# Refining a minibinder against an ABC transporter substrate-binding protein

The target is an ABC transporter substrate-binding protein from Gammaproteobacteria, and the binder is a 63-residue minibinder.

Target sequence: MILKLRLAFFCIILASAGTSKASPDQVVKSFHQALLEAMQIGSLEGRKKIIRNAVTKHFHTDTIARISLGRNWRTLEPKEQASYITLMQELIVSTYVSRFDTFNNQKFSVLTQAAITSNRTRVKSLLNTESETVNLDYQLINHKENWLIYDIVANGVSDLSLKRSNYASLFTKGGLEAVKTDIRNTIIKNQDP

Starting binder sequence: MKRFEKNKDRLIDFVEAFIKAFPSKDGKPKRDLAKSILKKLKNNDFKFTKKERKFFRIWEYLS

Predicted starting complex, target first:
Amino acid sequence: MILKLRLAFFCIILASAGTSKASPDQVVKSFHQALLEAMQIGSLEGRKKIIRNAVTKHFHTDTIARISLGRNWRTLEPKEQASYITLMQELIVSTYVSRFDTFNNQKFSVLTQAAITSNRTRVKSLLNTESETVNLDYQLINHKENWLIYDIVANGVSDLSLKRSNYASLFTKGGLEAVKTDIRNTIIKNQDP
Amino acid sequence: MKRFEKNKDRLIDFVEAFIKAFPSKDGKPKRDLAKSILKKLKNNDFKFTKKERKFFRIWEYLS
Repeated sequence: MILKLRLAFFCIILASAGTSKASPDQVVKSFHQALLEAMQIGSLEGRKKIIRNAVTKHFHTDTIARISLGRNWRTLEPKEQASYITLMQELIVSTYVSRFDTFNNQKFSVLTQAAITSNRTRVKSLLNTESETVNLDYQLINHKENWLIYDIVANGVSDLSLKRSNYASLFTKGGLEAVKTDIRNTIIKNQDP
Repeated sequence: MKRFEKNKDRLIDFVEAFIKAFPSKDGKPKRDLAKSILKKLKNNDFKFTKKERKFFRIWEYLS
């Protein structure tokens, strides 16, 4: 009788202590699980729903959007910043829906994590497919006590660095609308199998 | 094969962004490979080497 009560309280205490906040590696594992789930859904709408929910929950799109424009970010009005963040989220969602559209025995593995700063962490991971192994590393920022993804580094190449380089060129040529047009066109192309 | 040709303009944009993001006078191997790919894309040449096809895997997993 007494031993059973102590085991029950012990299990409850452990579960409560272990679930108060997701660690950086748990955030990455949760994102990988969402991709695996999405790849097994037969409908585009179902995949979009799963991936949008995961991106909303695990990505810091505000940071991605801001860094992607570098110094040009500060030239935007608040409404422009808000609309650009929304468009950036749709770009990210459409990309993962397009790239992870069919399950072919893909396996994700989280390897290690290491602090970059007190509020930034790198999580190293692997994607194993039938034909290759890809290093997928994540950089996360702690924002209001939540670890959120702001960069993905595929085989050593930072997505955010590439975005910043491309969008700096576009912004020079045609301002925010040139960048937004490029993003809208990419979203459309992501929907065309 | 079809994916590369269909996405030629996006691949050109990606490769140009890569070259700008990693400017090096010292001839960094990835940068030289990116320049070779860009030349092929601009000439509508989609006969890529094994190294060049491996480079495109990066594009498939980035947004």

The structures and the effects described here are all computed, each effect being inferred by comparing modelled interfaces, and none has been measured.

## The C-terminal loop and helix 1

The first mutation was L62I, in the short loop that ends the binder. In the starting design, the first template, L62 packed on the target's A154, V157 and D159. The L62I mutant was likely on par with the template by prediction, so the starting design stayed in place. I62 packed on Y96, L136, I152 and D159 of the target, while the neighboring S63 lost some of its contacts. Leucine and isoleucine are similar in size and equally nonpolar, which probably explains why the exchange cost so little.

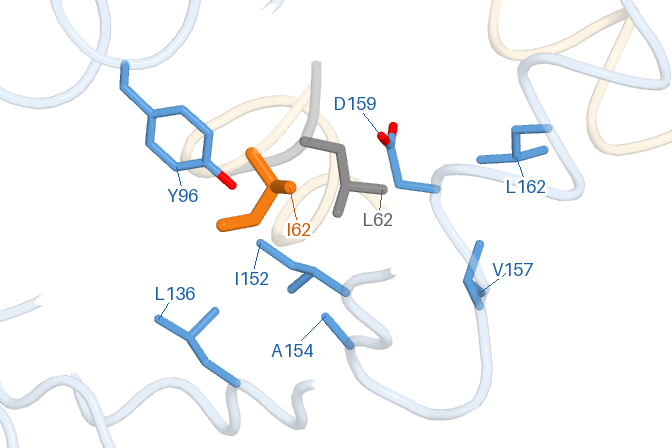
Close-up of L62I, with the old side chain in gray, the new one in orange and target residues including I152, A154, V157 and D159 in blue. Throughout, dashed lines are the polar contacts of just the one model drawn; the text counts only contacts that most of the models share.

The second mutant carried K6R, near the start of helix 1. K6 formed a salt bridge with the target's D192, and its side chain hydrogen-bonded to the backbone of P193. The mutant was predicted to bind the target about as well as the template, which again stayed unchanged. R6 made only a faint contact with P193, and the salt bridge was gone. Since the positive charge was kept but its partner was not, the K6 contacts were probably not decisive here.

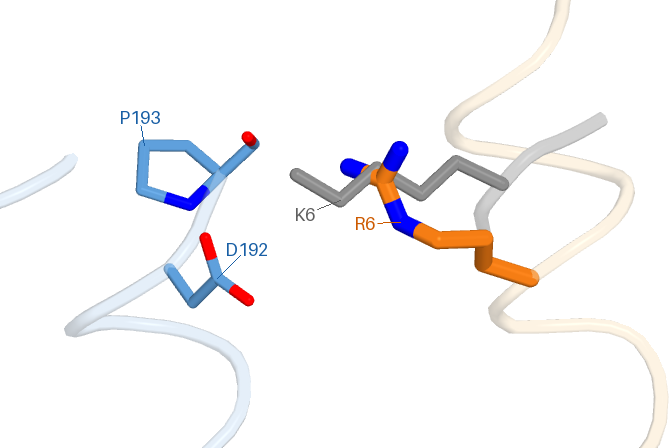
Close-up of K6R beside target residues D192 and P193.

The third mutant combined A17I + E60Q. A17, in helix 1, made only light contact with the target's L162, S165 and N166. E60, in helix 3, hydrogen-bonded to R99 through its backbone. Binding to the target was predicted to get much better, and this double mutant became the template. I17 now packed on N166, and Q60 packed on R99 while keeping its backbone hydrogen bond. The larger nonpolar side chain at 17 may have filled space that alanine left open, but the two mutations were never separated, so neither can claim the gain.

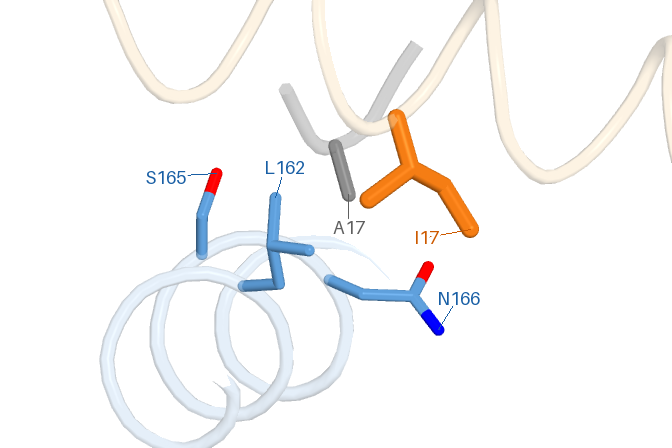
Close-up of A17I beside target residues L162, S165 and N166.

L62H returned to the loop. In the new template, L62 packed on the target's I152, A154 and D159. The histidine mutant was likely a looser binder than the template, according to the model, and was not carried forward. H62 hydrogen-bonded to D159 and to the backbone of V157, and the pose shifted, with packing on I152 and A154 lost. The likely reason is polarity: the new hydrogen bonds did not make up for a nonpolar side chain among nonpolar neighbors.

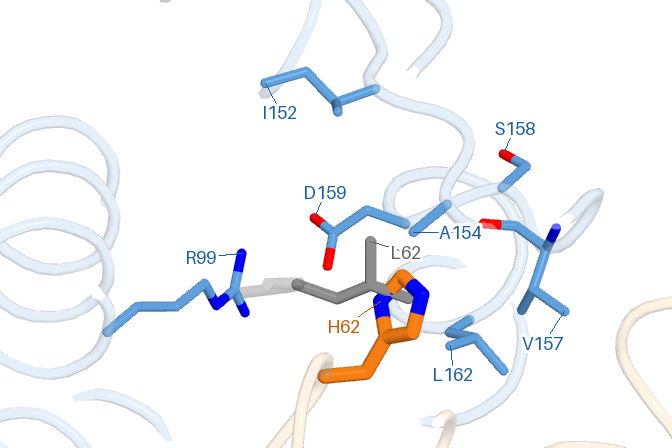
Close-up of L62H beside target residues I152, A154, V157, D159 and L162.

The next mutant paired K6W + L62Y. In the template, K6 packed on the target's P193 and hydrogen-bonded to its backbone, while L62 sat against I152, A154 and D159. The pair was predicted to bind the target worse, and the template was kept. W6 found no steady contact. Y62 packed on A154, V157, D159 and L162 and hydrogen-bonded to several backbone positions, but the pose shifted and R10 lost its contacts with K189. Tyrosine's bulk may have suited the site poorly, although the loss cannot be divided between the two positions.

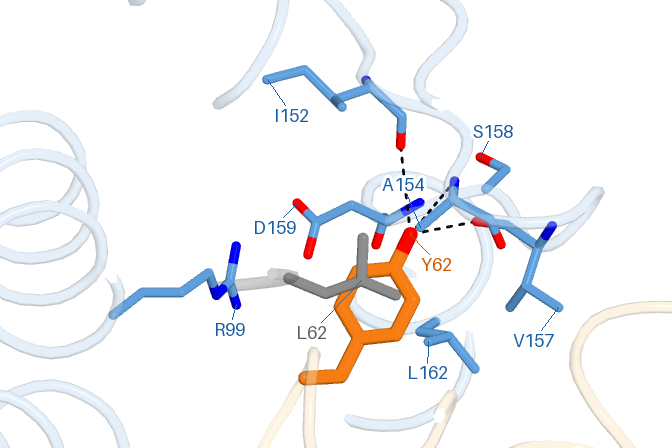
Close-up of L62Y beside target residues I152, A154, V157, D159 and L162.

L62I was then tried again, this time on the improved template, where L62 still packed on I152, A154 and D159. Binding to the target was predicted to stay where it was, and so did the template. I62 packed on the same three residues, while small contacts shifted at Y61 and S63. As before, the close match in size and polarity probably accounts for the result.

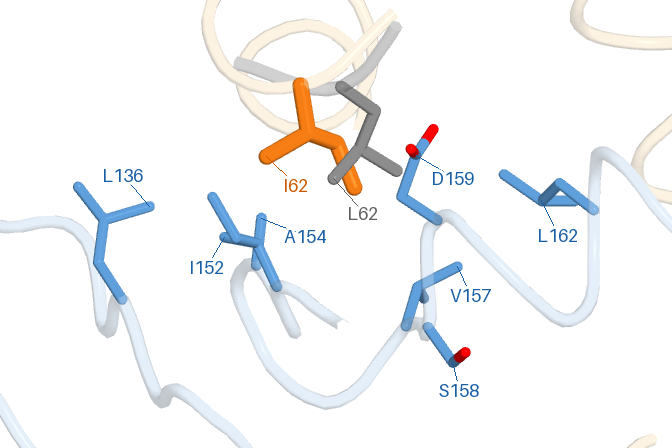
Close-up of L62I in the later template, beside target residues L136, I152, A154, V157 and D159.

## The polar side of helix 1

The next mutant carried R10K + I17L, both in helix 1. R10 lay near the like-charged R99 of the target, packed on K189, and hydrogen-bonded to N190 and to the backbone of K189. I17 packed on N166. The double mutant was likely looser than the template, as modelled, and was set aside. K10 hydrogen-bonded to the backbone of K189 and D192 but lost the packing on K189 and the bond to N190, whereas L17 still packed on N166. Lysine lacks arginine's broad, multiply bonding end group, which may have mattered, though the two mutations were not tested apart.

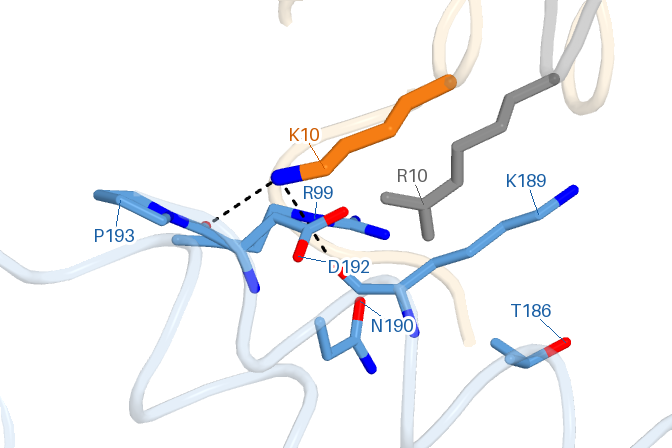
Close-up of R10K beside target residues R99, K189, N190, D192 and P193.

K20G changed a position further along helix 1, where K20 made only light contact with the target's S165 and S169. The mutant was predicted to bind the target worse, leaving the template as it was. G20 made no steady contact, and nearby F18 no longer packed on L162. So little contact was lost at position 20 itself that it hardly explains the drop; glycine's tendency to loosen helices is a plausible contributor.

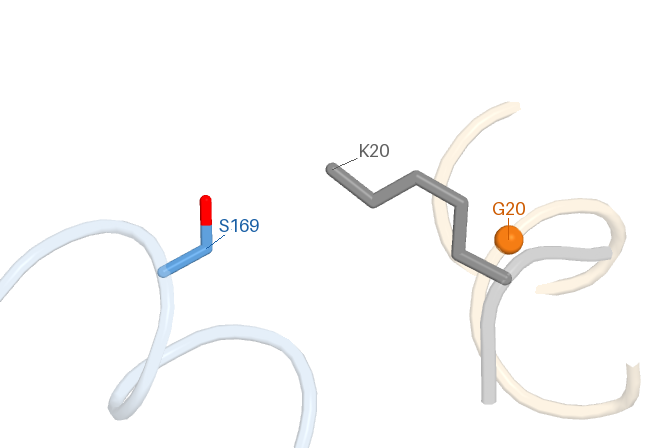
Close-up of K20G beside target residue S169.

D13K reversed a charge in helix 1. In the starting design, D13 had sat near the target's D182, a residue of like charge; in the current template it had no steady target contact. With lysine there, binding to the target was predicted to get better, and the mutant became the new template. K13 formed a salt bridge with D182. This was the only mutation in the trial, and the inference is simple: a positive side chain suits an acidic neighbor better than a negative one.

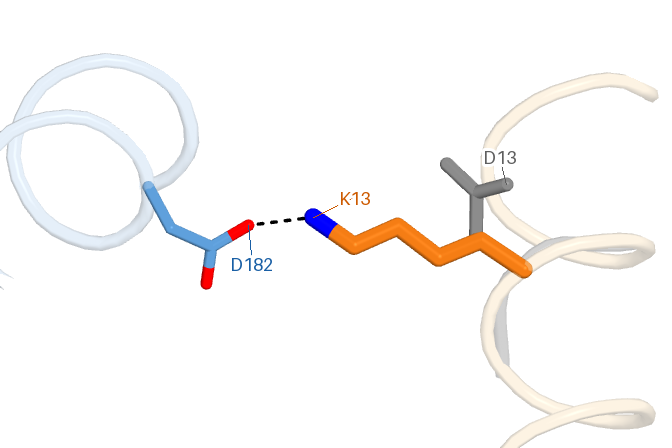
Close-up of D13K beside target residue D182.

## The loop pocket and helix 3

L62K put a charge at the loop position, where L62 packed on the target's I152, A154, V157 and D159. The mutant was likely a far looser binder than the template, by prediction, and was dropped. The model gave no trustworthy pose for it, so no new contacts can be described. A long, charged side chain would be expected to sit badly among I152, A154 and V157, even with the acidic D159 close by.

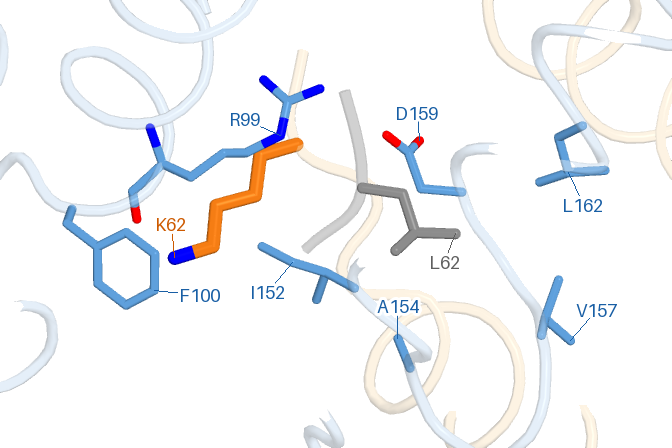
K62 from the L62K mutant, laid onto the earlier design's pose beside target residues I152, A154, V157, D159 and L162.

The next mutant joined R3G + R57K. R3, at the start of helix 1, barely reached the target's P193. R57, in helix 3, packed on E132 and formed a salt bridge with it. The pair was predicted to bind the target about the same, so the template did not change. G3 made no steady contact. K57 packed on E132 and V134, but the salt bridge was no longer present, nor was the one between K6 and D192. The predictions apparently did not depend heavily on either charge pair.

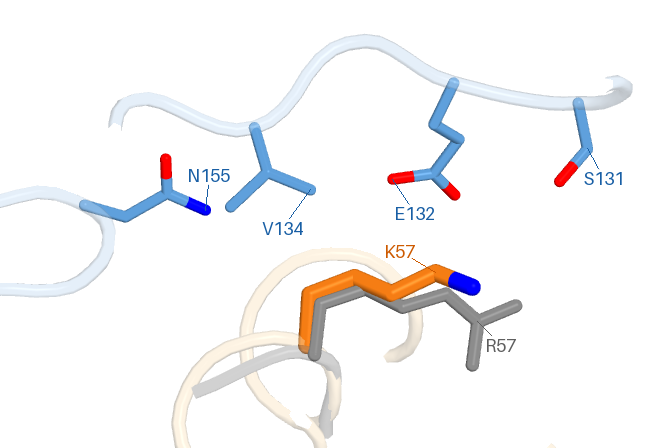
Close-up of R57K beside target residues S131, E132, V134 and N155.

L62F + S63T altered both loop residues. L62 packed on I152, A154, V157 and D159; S63 packed on T95 and hydrogen-bonded to D159 and K163. Binding to the target was predicted to get much worse, and the template stayed. F62 kept its packing on A154, V157 and D159 and added L162, but lost I152. T63 kept the serine's contacts and added I92. Phenylalanine is nonpolar, so polarity cannot be the fault at position 62; its larger ring may have fitted poorly, though threonine may share the blame.

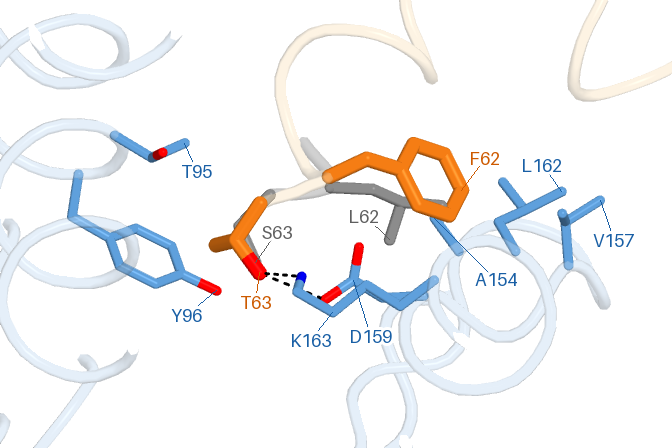
Close-up of L62F + S63T beside target residues T95, Y96, A154, V157, D159, L162 and K163.

F18W + L62R came next. F18, in helix 1, packed on the target's V157 and L162, while L62 held its usual place against I152, A154, V157 and D159. The double mutant was likely far looser than the template, the model suggested, and went no further. W18 kept only L162. R62 formed a salt bridge with D159 but lay near the like-charged K163 and lost its packing on I152, A154 and V157. One salt bridge probably could not repay that nonpolar contact, although F18W may also have contributed.

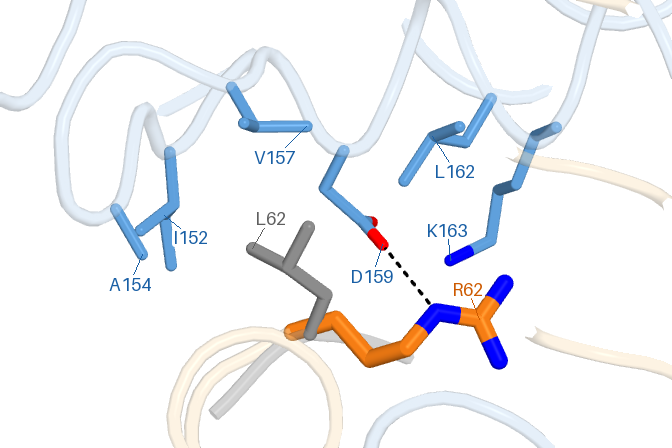
Close-up of L62R beside target residues I152, A154, V157, D159, L162 and K163.

L62H was repeated on the template that now carried K13, with L62 making the same four contacts. The mutant was predicted to bind the target much worse, and the template was retained. H62 again hydrogen-bonded to D159 and to the backbone of V157, and again gave up I152 and A154. The polar ring seems to have been as poorly matched to this pocket as before.

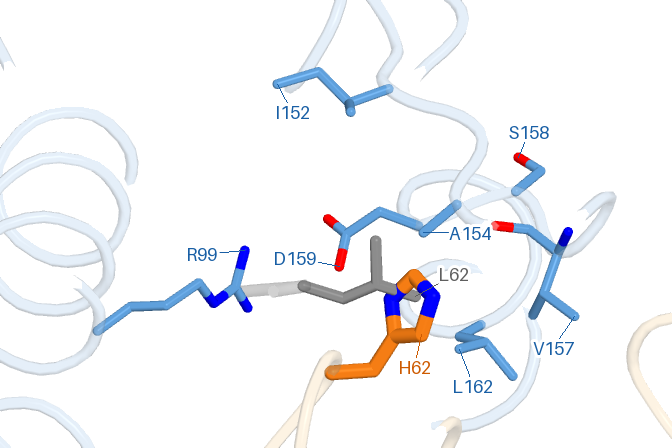
Close-up of L62H in the later template, beside target residues I152, A154, V157, D159 and L162.

R57L + Y61V changed two helix 3 positions. R57 packed on and salt-bridged E132, while Y61 packed on the target's F100, L127, V134 and L136. Binding to the target was predicted to get better, and the pair entered the template. L57 packed on E132 and V134. V61 kept only L136 of the tyrosine's packing partners but gained a backbone hydrogen bond to Y96. Leucine beside V134 is a sensible nonpolar match, yet the contacts lost at 61 leave the gain only partly explained, and the mutations were not separated.

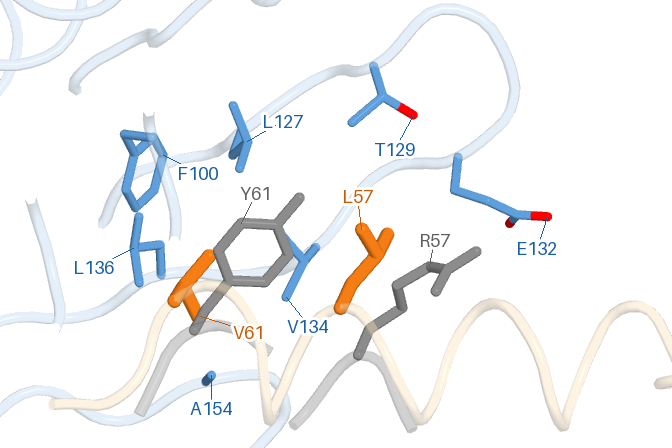
Close-up of R57L + Y61V beside target residues F100, L127, E132, V134 and L136.

## Helix 2 and the last residue

G27F fell in helix 2, where G27 had no steady contact with the target. The mutant was likely a tighter binder than the template, by prediction, and replaced it. F27 packed on G156, and nearby K30 came to pack on V157. Glycine has no side chain to offer, so the gain probably reflects new nonpolar contact with an exposed stretch of the target.

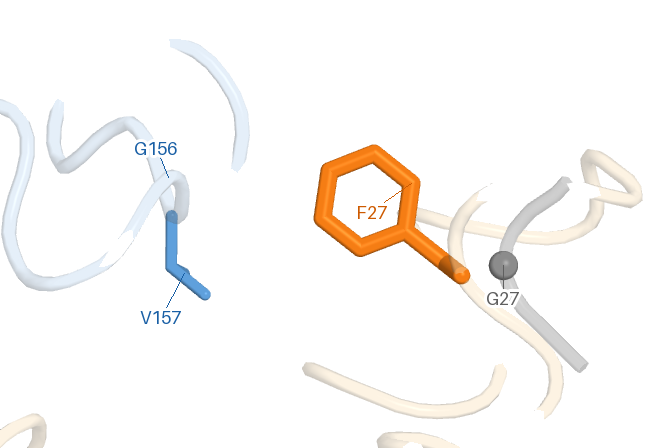
Close-up of G27F beside target residues G156 and V157.

S63A changed the binder's last residue. S63 packed on I92 and Y96 and hydrogen-bonded to D159 and K163 through both its backbone and its side chain. The alanine mutant was predicted to bind the target about the same, so the template stood. A63 kept the packing and the backbone bonds to D159 and K163, and added one to T95. The backbone probably does much of the work here, making the serine's hydroxyl dispensable.

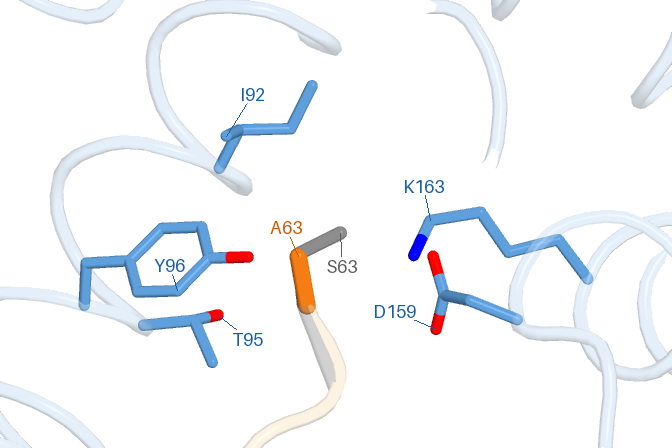
Close-up of S63A beside target residues I92, T95, Y96, D159 and K163.

## The assembled interface

The best design overall was therefore the G27F mutant, which carried A17I + E60Q + D13K + R57L + Y61V + G27F. It was predicted to bind far better than the starting design.

Final binder sequence: MKRFEKNKDRLIKFVEIFIKAFPSKDFKPKRDLAKSILKKLKNNDFKFTKKERKFFLIWQVLS

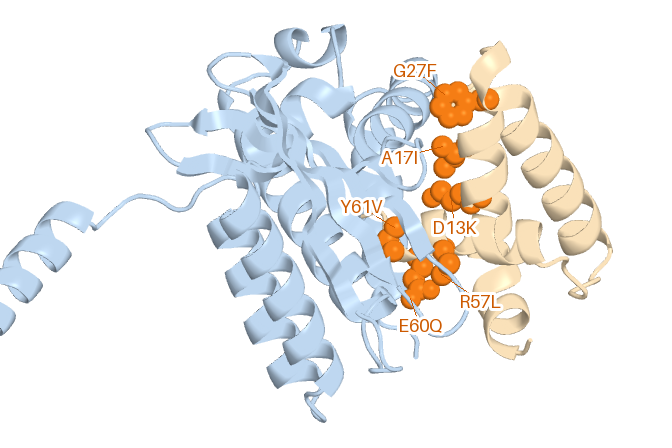
The whole final complex, with the target in pale blue, the binder in pale orange and the side chains that differ from the start as orange spheres.

## What this target wants from a binder

The predictions favor a nonpolar, branched side chain of moderate size at binder position 62. Leucine and isoleucine were interchangeable there, and both could pack on the target's I152. Histidine was unfavorable on its own in two templates, and lysine in one. Arginine, tyrosine and phenylalanine also appeared in weaker mutants, but always with a second mutation. Hydrogen bonds or a salt bridge to D159 did not rescue this position.

Along helix 1, the clearest lesson is charge matching: lysine at 13 suits the target's D182, and an acidic residue there is best avoided. Glycine at 20 is also disfavored. Isoleucine at 17 and arginine at 10 belong to the best design, but each was tested only alongside another mutation. At position 6, the salt bridge to D192 looks optional, since it was lost in mutants that held level or improved.

On helix 2, an aromatic side chain at 27 is favored over glycine because it can reach G156. On helix 3, leucine at 57 and valine at 61 were favored as a pair, and the salt bridge from 57 to E132 appears unnecessary. At position 63, a small residue seems sufficient as long as the backbone can keep its hydrogen bonds to D159 and K163.